The binder covers a patch of the alkaline proteinase inhibitor from Photorhabdus laumondii subsp. laumondii where strands expose an arginine, threonines and a phenylalanine, bordered by loops and the leucine-bearing N-terminal segment.

Target sequence: SSLVLPHASELKGVWQLSDKHQQCDVLLTDHPLPEGSIWSLNGDNDCLAYMFGEVPAGWRPTPDGLTITDEQGSGLAFFAHEPDGWFARFADGRELMIKPNKTSKKNE

Starting minibinder, 86 residues: MYYEEIELNAEELKEEIKKIVEYFKKKGLKAKVEFYIKLKSDGRISYFNFDIYENSAEEIFEAIAESFDPDDVEVAYIYINVRKLR

Structure prediction before any mutation:
């Protein structure tokens, strides 16, 4: 295929989520949620609700990116992996970026 | 929960959307469908998310096709989250 599905183990860790105004740390874990198709995440619920319009519950790797989800696995935002970072763009013109705090080279 | 991952070209996409919508409406199953569509022109992935109960197959295809030229589709990846609702 021409699409790359990353492994959860490559993406887990602390990430910085940002818009024009603020940043949130979010921990993407490889701990499965009961639904079995998504992994848990942790972060400041008020900050995350600001970013996504609701508190997200999970995440999954997706083709050439990652998707933040609600508790039932439905996508709230898709962050496409681009050369300069990972970006989610919404129909209303909002843009979010997510960046890892640690790269896979230095993952401890 | 149930999901399905498939890769389709543009012509197959329209037909697959019809099959998906008809299947879930016939079974009375509520589902969300997500599309990740890679474009030839810039290699970017366009993302769409629809609630099958709220959209007809025609509405879903038209929304996707208004965002890009169907001849520009390189590959599509479809992810389906199935939920049972009373």
């Amino acid at each position: 295929s021409s699409l790359v599905l990353p492994h959860a183990s490559e993406l887990k860790g602390v990430w910085q989520l940002s818009d024009k105004h603020q940043q949130c740390d979010v921990l993407l874990t490889d701990h499965p949620l009961p639904e079995g198709s998504i992994w848990s995440l942790n972060g400041d619920n008020d900050c995350l609700a600001y970013m996504f319009g609701e508190v997200p519950a999970g995440w999954r790797p997706t083709p050439d990116g990652l998707t933040i989800t609600d508790e039932q696995g439905s996508g709230l935002a898709f962050f496409a992996h681009e050369p300069d970072g990972w970006f989610a763009r919404f129909a209303d013109g909002r843009e979010l970026m997510i960046k890892p705090n640690k790269t896979s080279k230095k993952n401890e | 929960m149930y999901y399905e991952e498939i890769e389709l070209n543009a012509e197959e996409l329209k037909e697959e959307i019809k099959k998906i919508v008809e299947y879930f409406k016939k079974k009375g199953l509520k589902a969300k469908v997500e599309f990740y569509i890679k474009l030839k022109s810039d290699g970017r992935i366009s993302y769409f998310n629809f609630d099958i109960y709220e959209n007809s197959a025609e509405e879903i295809f038209e929304a996707i096709a208004e965002s890009f030229d169907p001849d520009d589709v390189e590959v599509a990846y479809i992810y389906i989250n199935v939920r049972k609702l009373r």

The binder lays its sheet across this patch. Its Tyr36, Ile45 and Tyr47 meet target Phe78, its Val75 and Tyr77 touch target Leu3, and its Glu34 forms a salt bridge with target Arg60. All structures and effects on binding here are computational predictions, not measurements. Each design is compared with its parent, the best design up to that point.

## Design 1: Y2I/I6E/Y77M

Y2I/I6E/Y77M leaves predicted affinity about the same. Binder Met77 trades the tyrosine's contact with target Leu3 for Leu5 and Thr62, keeping Pro63. Binder Ile2 makes a new backbone hydrogen bond with target Ser1, while position 6 stays out of contact. The pose also shifts, and binder Lys38 and Ile45 lose target Leu3, so the changes may cancel. The parent stays.

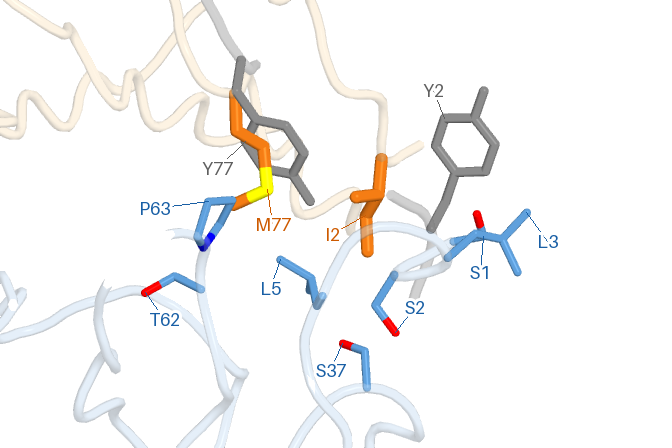
Y77M and Y2I, with old side chains gray and new ones orange, near target residues in blue, including Ser1, Leu3, Leu5, Thr62 and Pro63. These views use one predicted model apiece and draw its polar contacts as dashes; the text follows the consensus of the predictions, so the two can differ.

## Design 2: V75A/Y77M/Y79F

V75A/Y77M/Y79F is predicted to bind more tightly and becomes the parent. Binder Ala75 still touches target Leu3, and Met77 adds target Leu5 while retaining Leu3 and Pro63. Binder Phe79 keeps the ring against target Arg60 and also reaches Thr62. A flexible methionine and a ring without a hydroxyl plausibly fit this largely nonpolar area better, though no single substitution can take the credit.

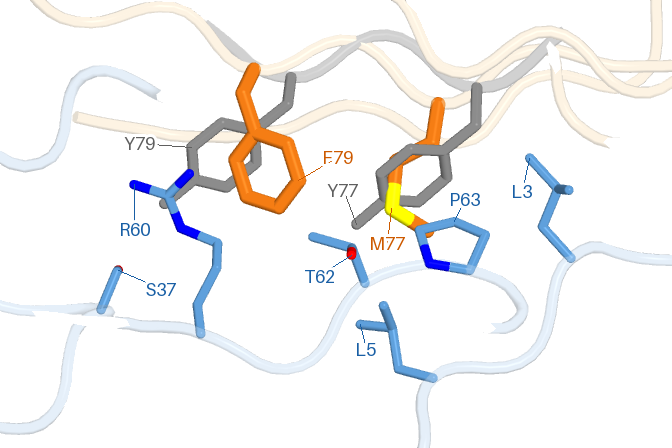
Y77M and Y79F with target Leu3, Leu5, Arg60, Thr62 and Pro63.

## Design 3: I45M/E74Q

I45M/E74Q gives a large predicted loss and is dropped. In the parent, binder Ile45 rests on target Pro63 and Phe78, while Glu74 only grazes target Ser1. The new complex is too uncertain to read contacts from. Losing a compact, branched side chain may disturb the packing, but either substitution could be responsible.

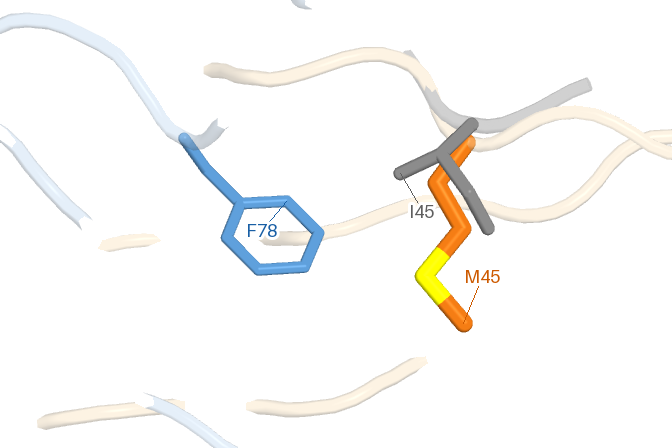
I45M near target Phe78, with the parent overlaid on the new pose.

## Design 4: M1D/K38R

With M1D/K38R, predicted affinity is higher, and both are carried forward. Binder Arg38 keeps the lysine's contact with target Leu3 and adds a salt bridge to target Asp64, which binder Ile45 now touches too. Binder residue 1 leaves target Arg60 and Gly73 for Gly36. Arginine's reach and broad guanidinium group suit a carboxylate partner, an attractive explanation, although K38R is never tested alone.

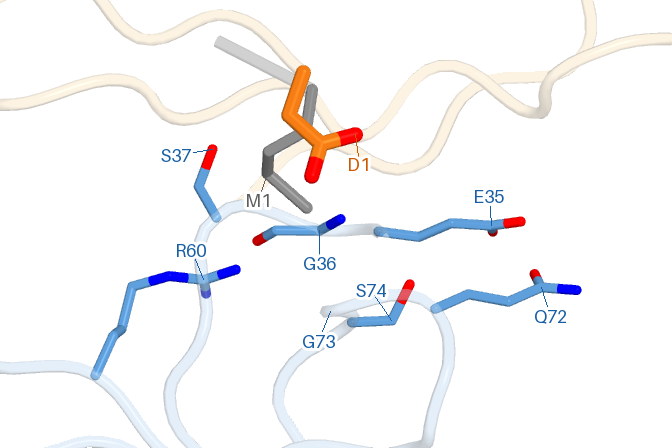
M1D with target Glu35, Gly36, Ser37, Arg60 and Gly73.

## Design 5: I6E/N81I

I6E/N81I is predicted to bind about as well as the parent, which is retained. Binder Asn81 hydrogen-bonds to target Ser74 and the backbone of Gln72; isoleucine cannot, and leans on target Gly73 instead. Position 6 again has no stable partner. New contacts elsewhere, including binder Tyr3 on target Leu5, may offset the lost bonds.

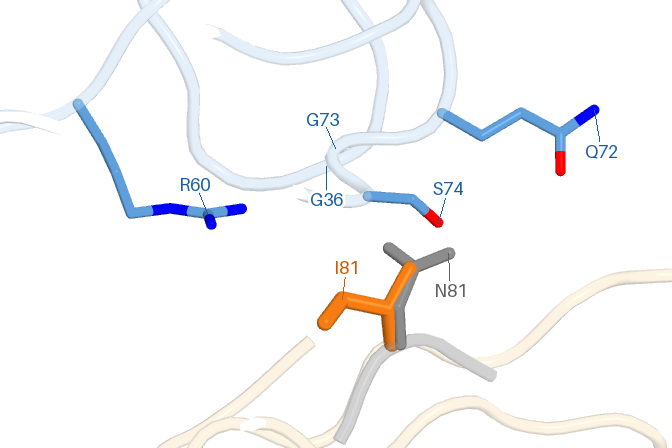
N81I with target Gln72, Gly73 and Ser74.

## Design 6: D1E

D1E makes no appreciable difference to predicted affinity and is not kept. Binder Glu1 still touches target Gly36 and now hydrogen-bonds to its backbone, but also approaches the like charge of target Glu35. Elsewhere, binder Glu5 gains hydrogen bonds to the target's N-terminal segment, while Asn49 loses its bond to target Gly75. It looks like an even trade.

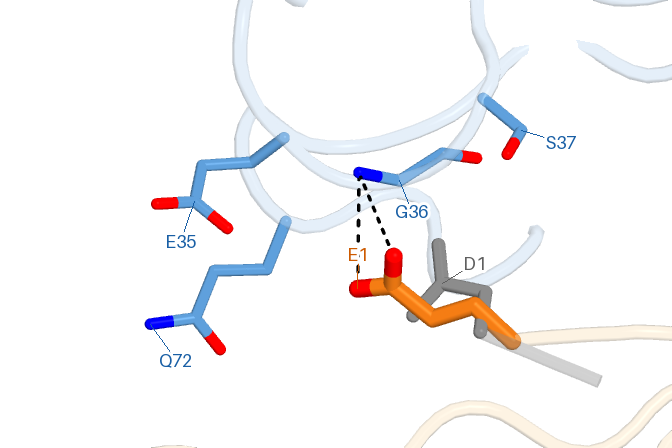
D1E with target Glu35, Gly36, Ser37 and Gln72.

## Design 7: Y53N/A75V

Y53N/A75V is predicted to bind far more weakly, so the parent stands. Binder Tyr53 is a loop residue with no lasting target contact, and Ala75 touches target Leu3; after substitution, the binder cannot be placed reliably. Valine occupies position 75 in the starting design, so bulk alone is a poor explanation. It may fit less well among the altered neighbours, or Tyr53 may support the binder's fold.

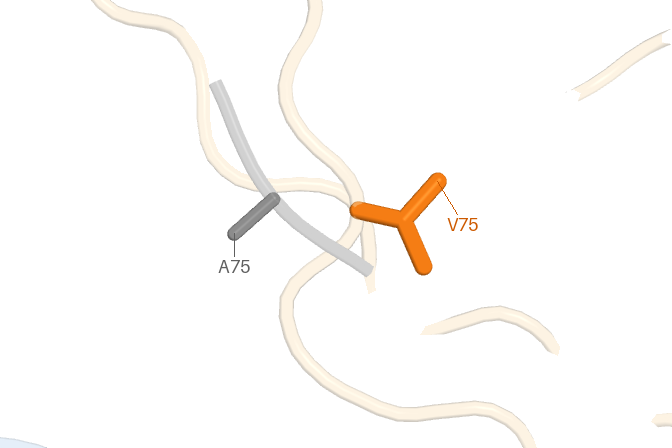
A75V, with the parent superimposed on the new pose.

## Design 8: Y2I/I6E

Y2I/I6E brings a slight predicted gain and becomes the parent. Neither first-strand position holds a target contact before or after. The only new encounter puts binder Arg44 near target Arg89, a like-charge pairing, so the contacts do not explain the result. The same pair gives no net change in design 1, where it accompanies Y77M on a different parent.

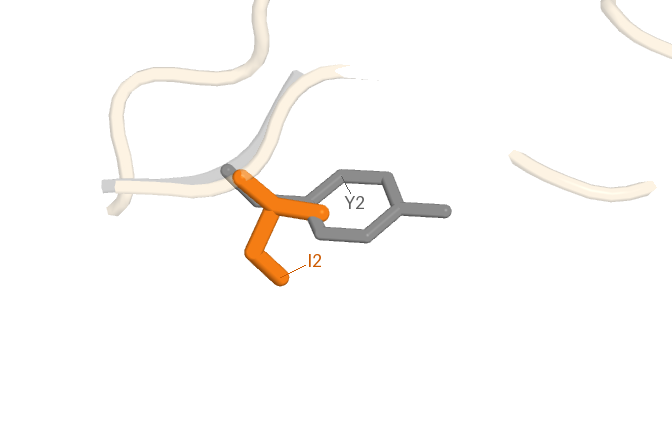
Y2I on the binder, with no target residue close enough to draw.

## Design 9: V82P

Predicted affinity rises with V82P, which is carried forward. Neither valine nor proline at this fourth-strand position engages the target, and binder Asp1 loses its contact with target Gly36. Proline restricts the backbone and might steady the flanking binder residues Asn81 and Arg83, which face the target loop around Gln72. The effect belongs to this substitution, but that mechanism is conjecture.

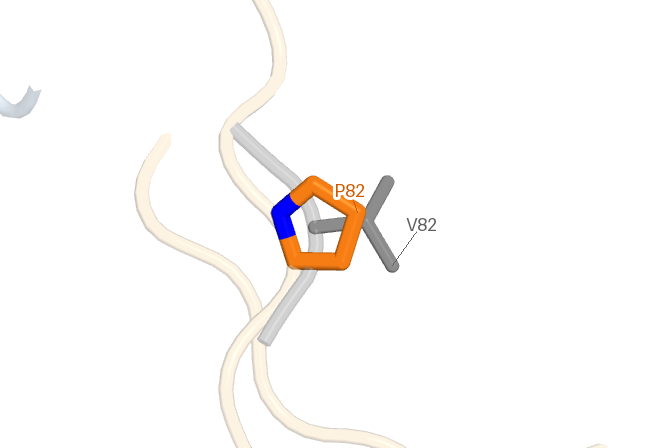
V82P on the binder, with no target residue in range.

## Design 10: F24Y/Y47A

For F24Y/Y47A, predicted affinity is much lower, and the parent is kept. Binder position 24, in the helix, makes no target contact either way. Binder Ala47 still reaches target Phe78, but a methyl group offers far less surface than an aromatic ring. Binder Asn49 also loses its bond to target Gly75, and Phe79 leaves target Arg60. Y47A is the likelier cause, though a helix effect remains possible.

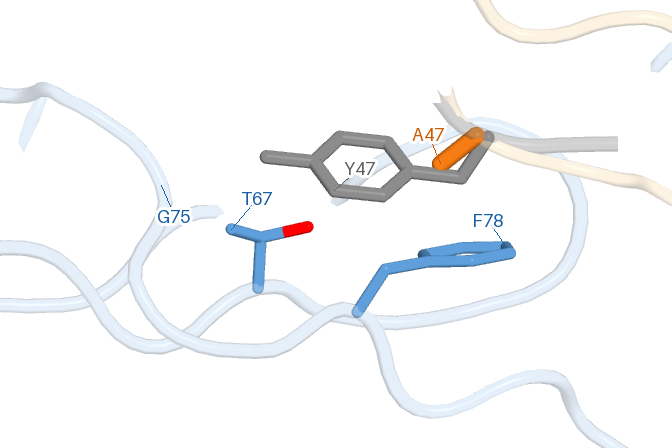
Y47A with target Thr67, Gly75 and Phe78.

## Design 11: L8K/I80V

L8K/I80V produces a predicted loss and is set aside. Neither position contacts the target in either form, yet binder Ile45 loses target Pro63 and Asp64, and binder Arg83 loses its salt bridge to target Asp70. Charging one hydrophobic position and shortening another may alter the binder's internal packing, and so the way its sheet is presented.

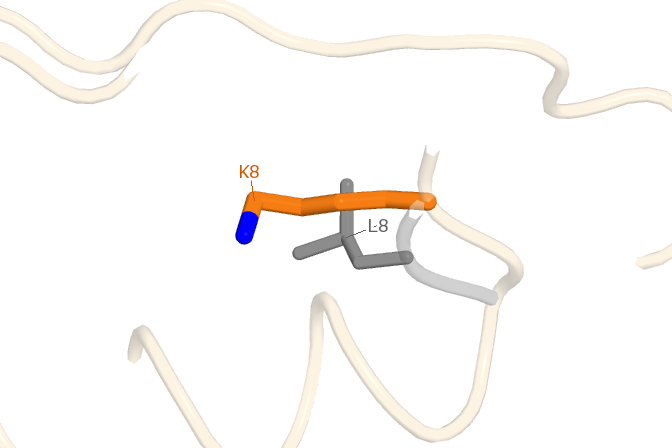
L8K on the binder, with no target residue near enough to show.

## Design 12: K32S/I45R/E74P

K32S/I45R/E74P lowers predicted affinity sharply and is discarded. In the parent, binder Lys32 lies against target Ser74, Ile45 against target Pro63, Asp64 and Phe78, and Glu74 hydrogen-bonds to target Ser1. No trustworthy pose emerges for the variant. Arginine may be too long and polar for the isoleucine's site, and proline may distort the fourth strand, but their effects cannot be separated.

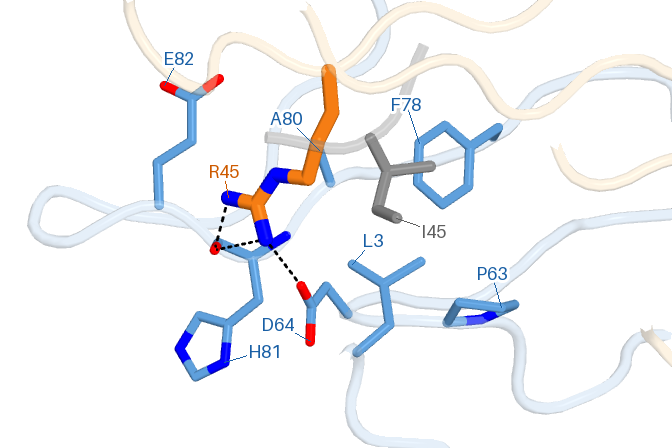
I45R with target Leu3, Pro63, Asp64, Phe78 and Glu82.

## Design 13: Y47E/E74T/A75L

Y47E/E74T/A75L is predicted to bind much more weakly, leaving the parent in place. The original binder residues meet target Phe78, Ser1 and Leu3, respectively; where their replacements sit is unresolved. A carboxylate is probably a poor partner for the phenyl ring, and leucine may crowd the alanine's site, though any of the three could contribute.

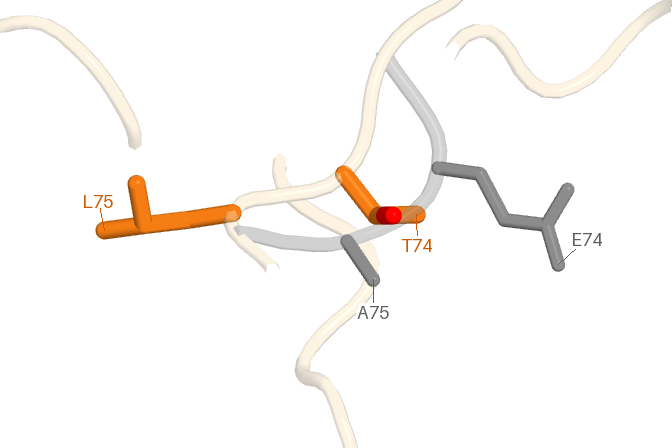
A75L and E74T, with the parent laid over the new pose.

## Design 14: E7H/Y47M

E7H/Y47M results in a large predicted loss and is not adopted. Binder residue 7 merely brushes target Ser1 in both forms. Binder Met47 keeps contact with target Phe78, but binder Ile45 loses that ring, and binder Asn49 and Glu74 lose their hydrogen bonds to the target. Hydrophobicity alone may not replace tyrosine's flat shape, although E7H is not ruled out.

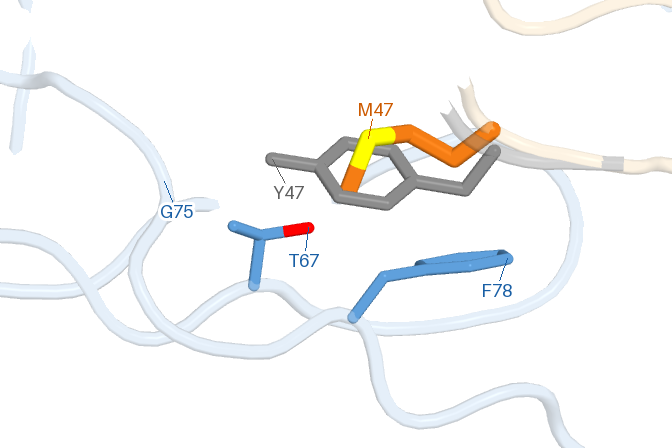
Y47M with target Thr67, Gly75 and Phe78.

## The resulting binder

The best overall is design 9, with far higher predicted affinity than the start and an interface modelled with moderate confidence. It carries M1D/Y2I/I6E/K38R/V75A/Y77M/Y79F/V82P.

Final sequence: DIYEEEELNAEELKEEIKKIVEYFKKKGLKAKVEFYIRLKSDGRISYFNFDIYENSAEEIFEAIAESFDPDDVEAAMIFINPRKLR

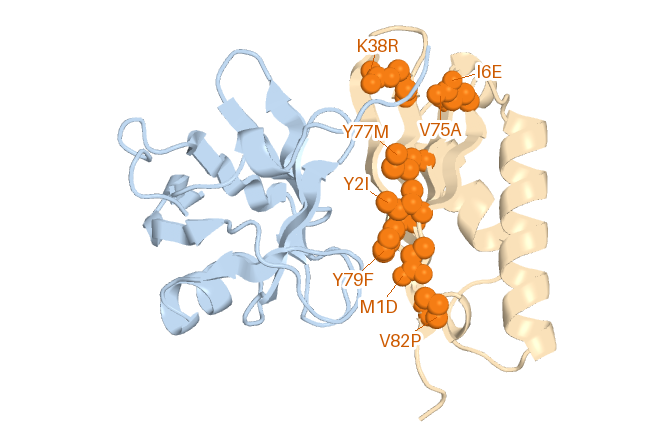
The final complex, with the target pale blue, the binder pale orange and side chains that differ from the start as orange spheres.

Against this target, the predictions favor a sheet with a nonpolar centre. Binder Tyr36, Ile45 and Tyr47 supply aromatic and branched side chains around target Phe78, with Tyr36 also hydrogen-bonding to target Thr67. Beside them, the binder's small Ala75, flexible Met77 and aromatic Phe79, favored as a set, cover target Leu3, Leu5, Pro63 and Arg60.

Around that centre, the favored design matches charges: binder Glu34 with target Arg60, binder Arg38 with target Asp64, and binder Arg83 with target Asp70. Binder Asn49 and Asn81 bond to target loop backbone, and proline is preferred at binder position 82. Positions 34, 36, 49 and 83 are never varied, so their roles rest on modelled contacts alone.

The predictions disfavor every design that replaces binder Tyr47, Ile45 or Glu74, or enlarges Ala75, although each such change comes with others. They also suggest caution with hydrophobic binder residues outside the interface, such as Leu8 and Ile80, which may hold the binding face in shape.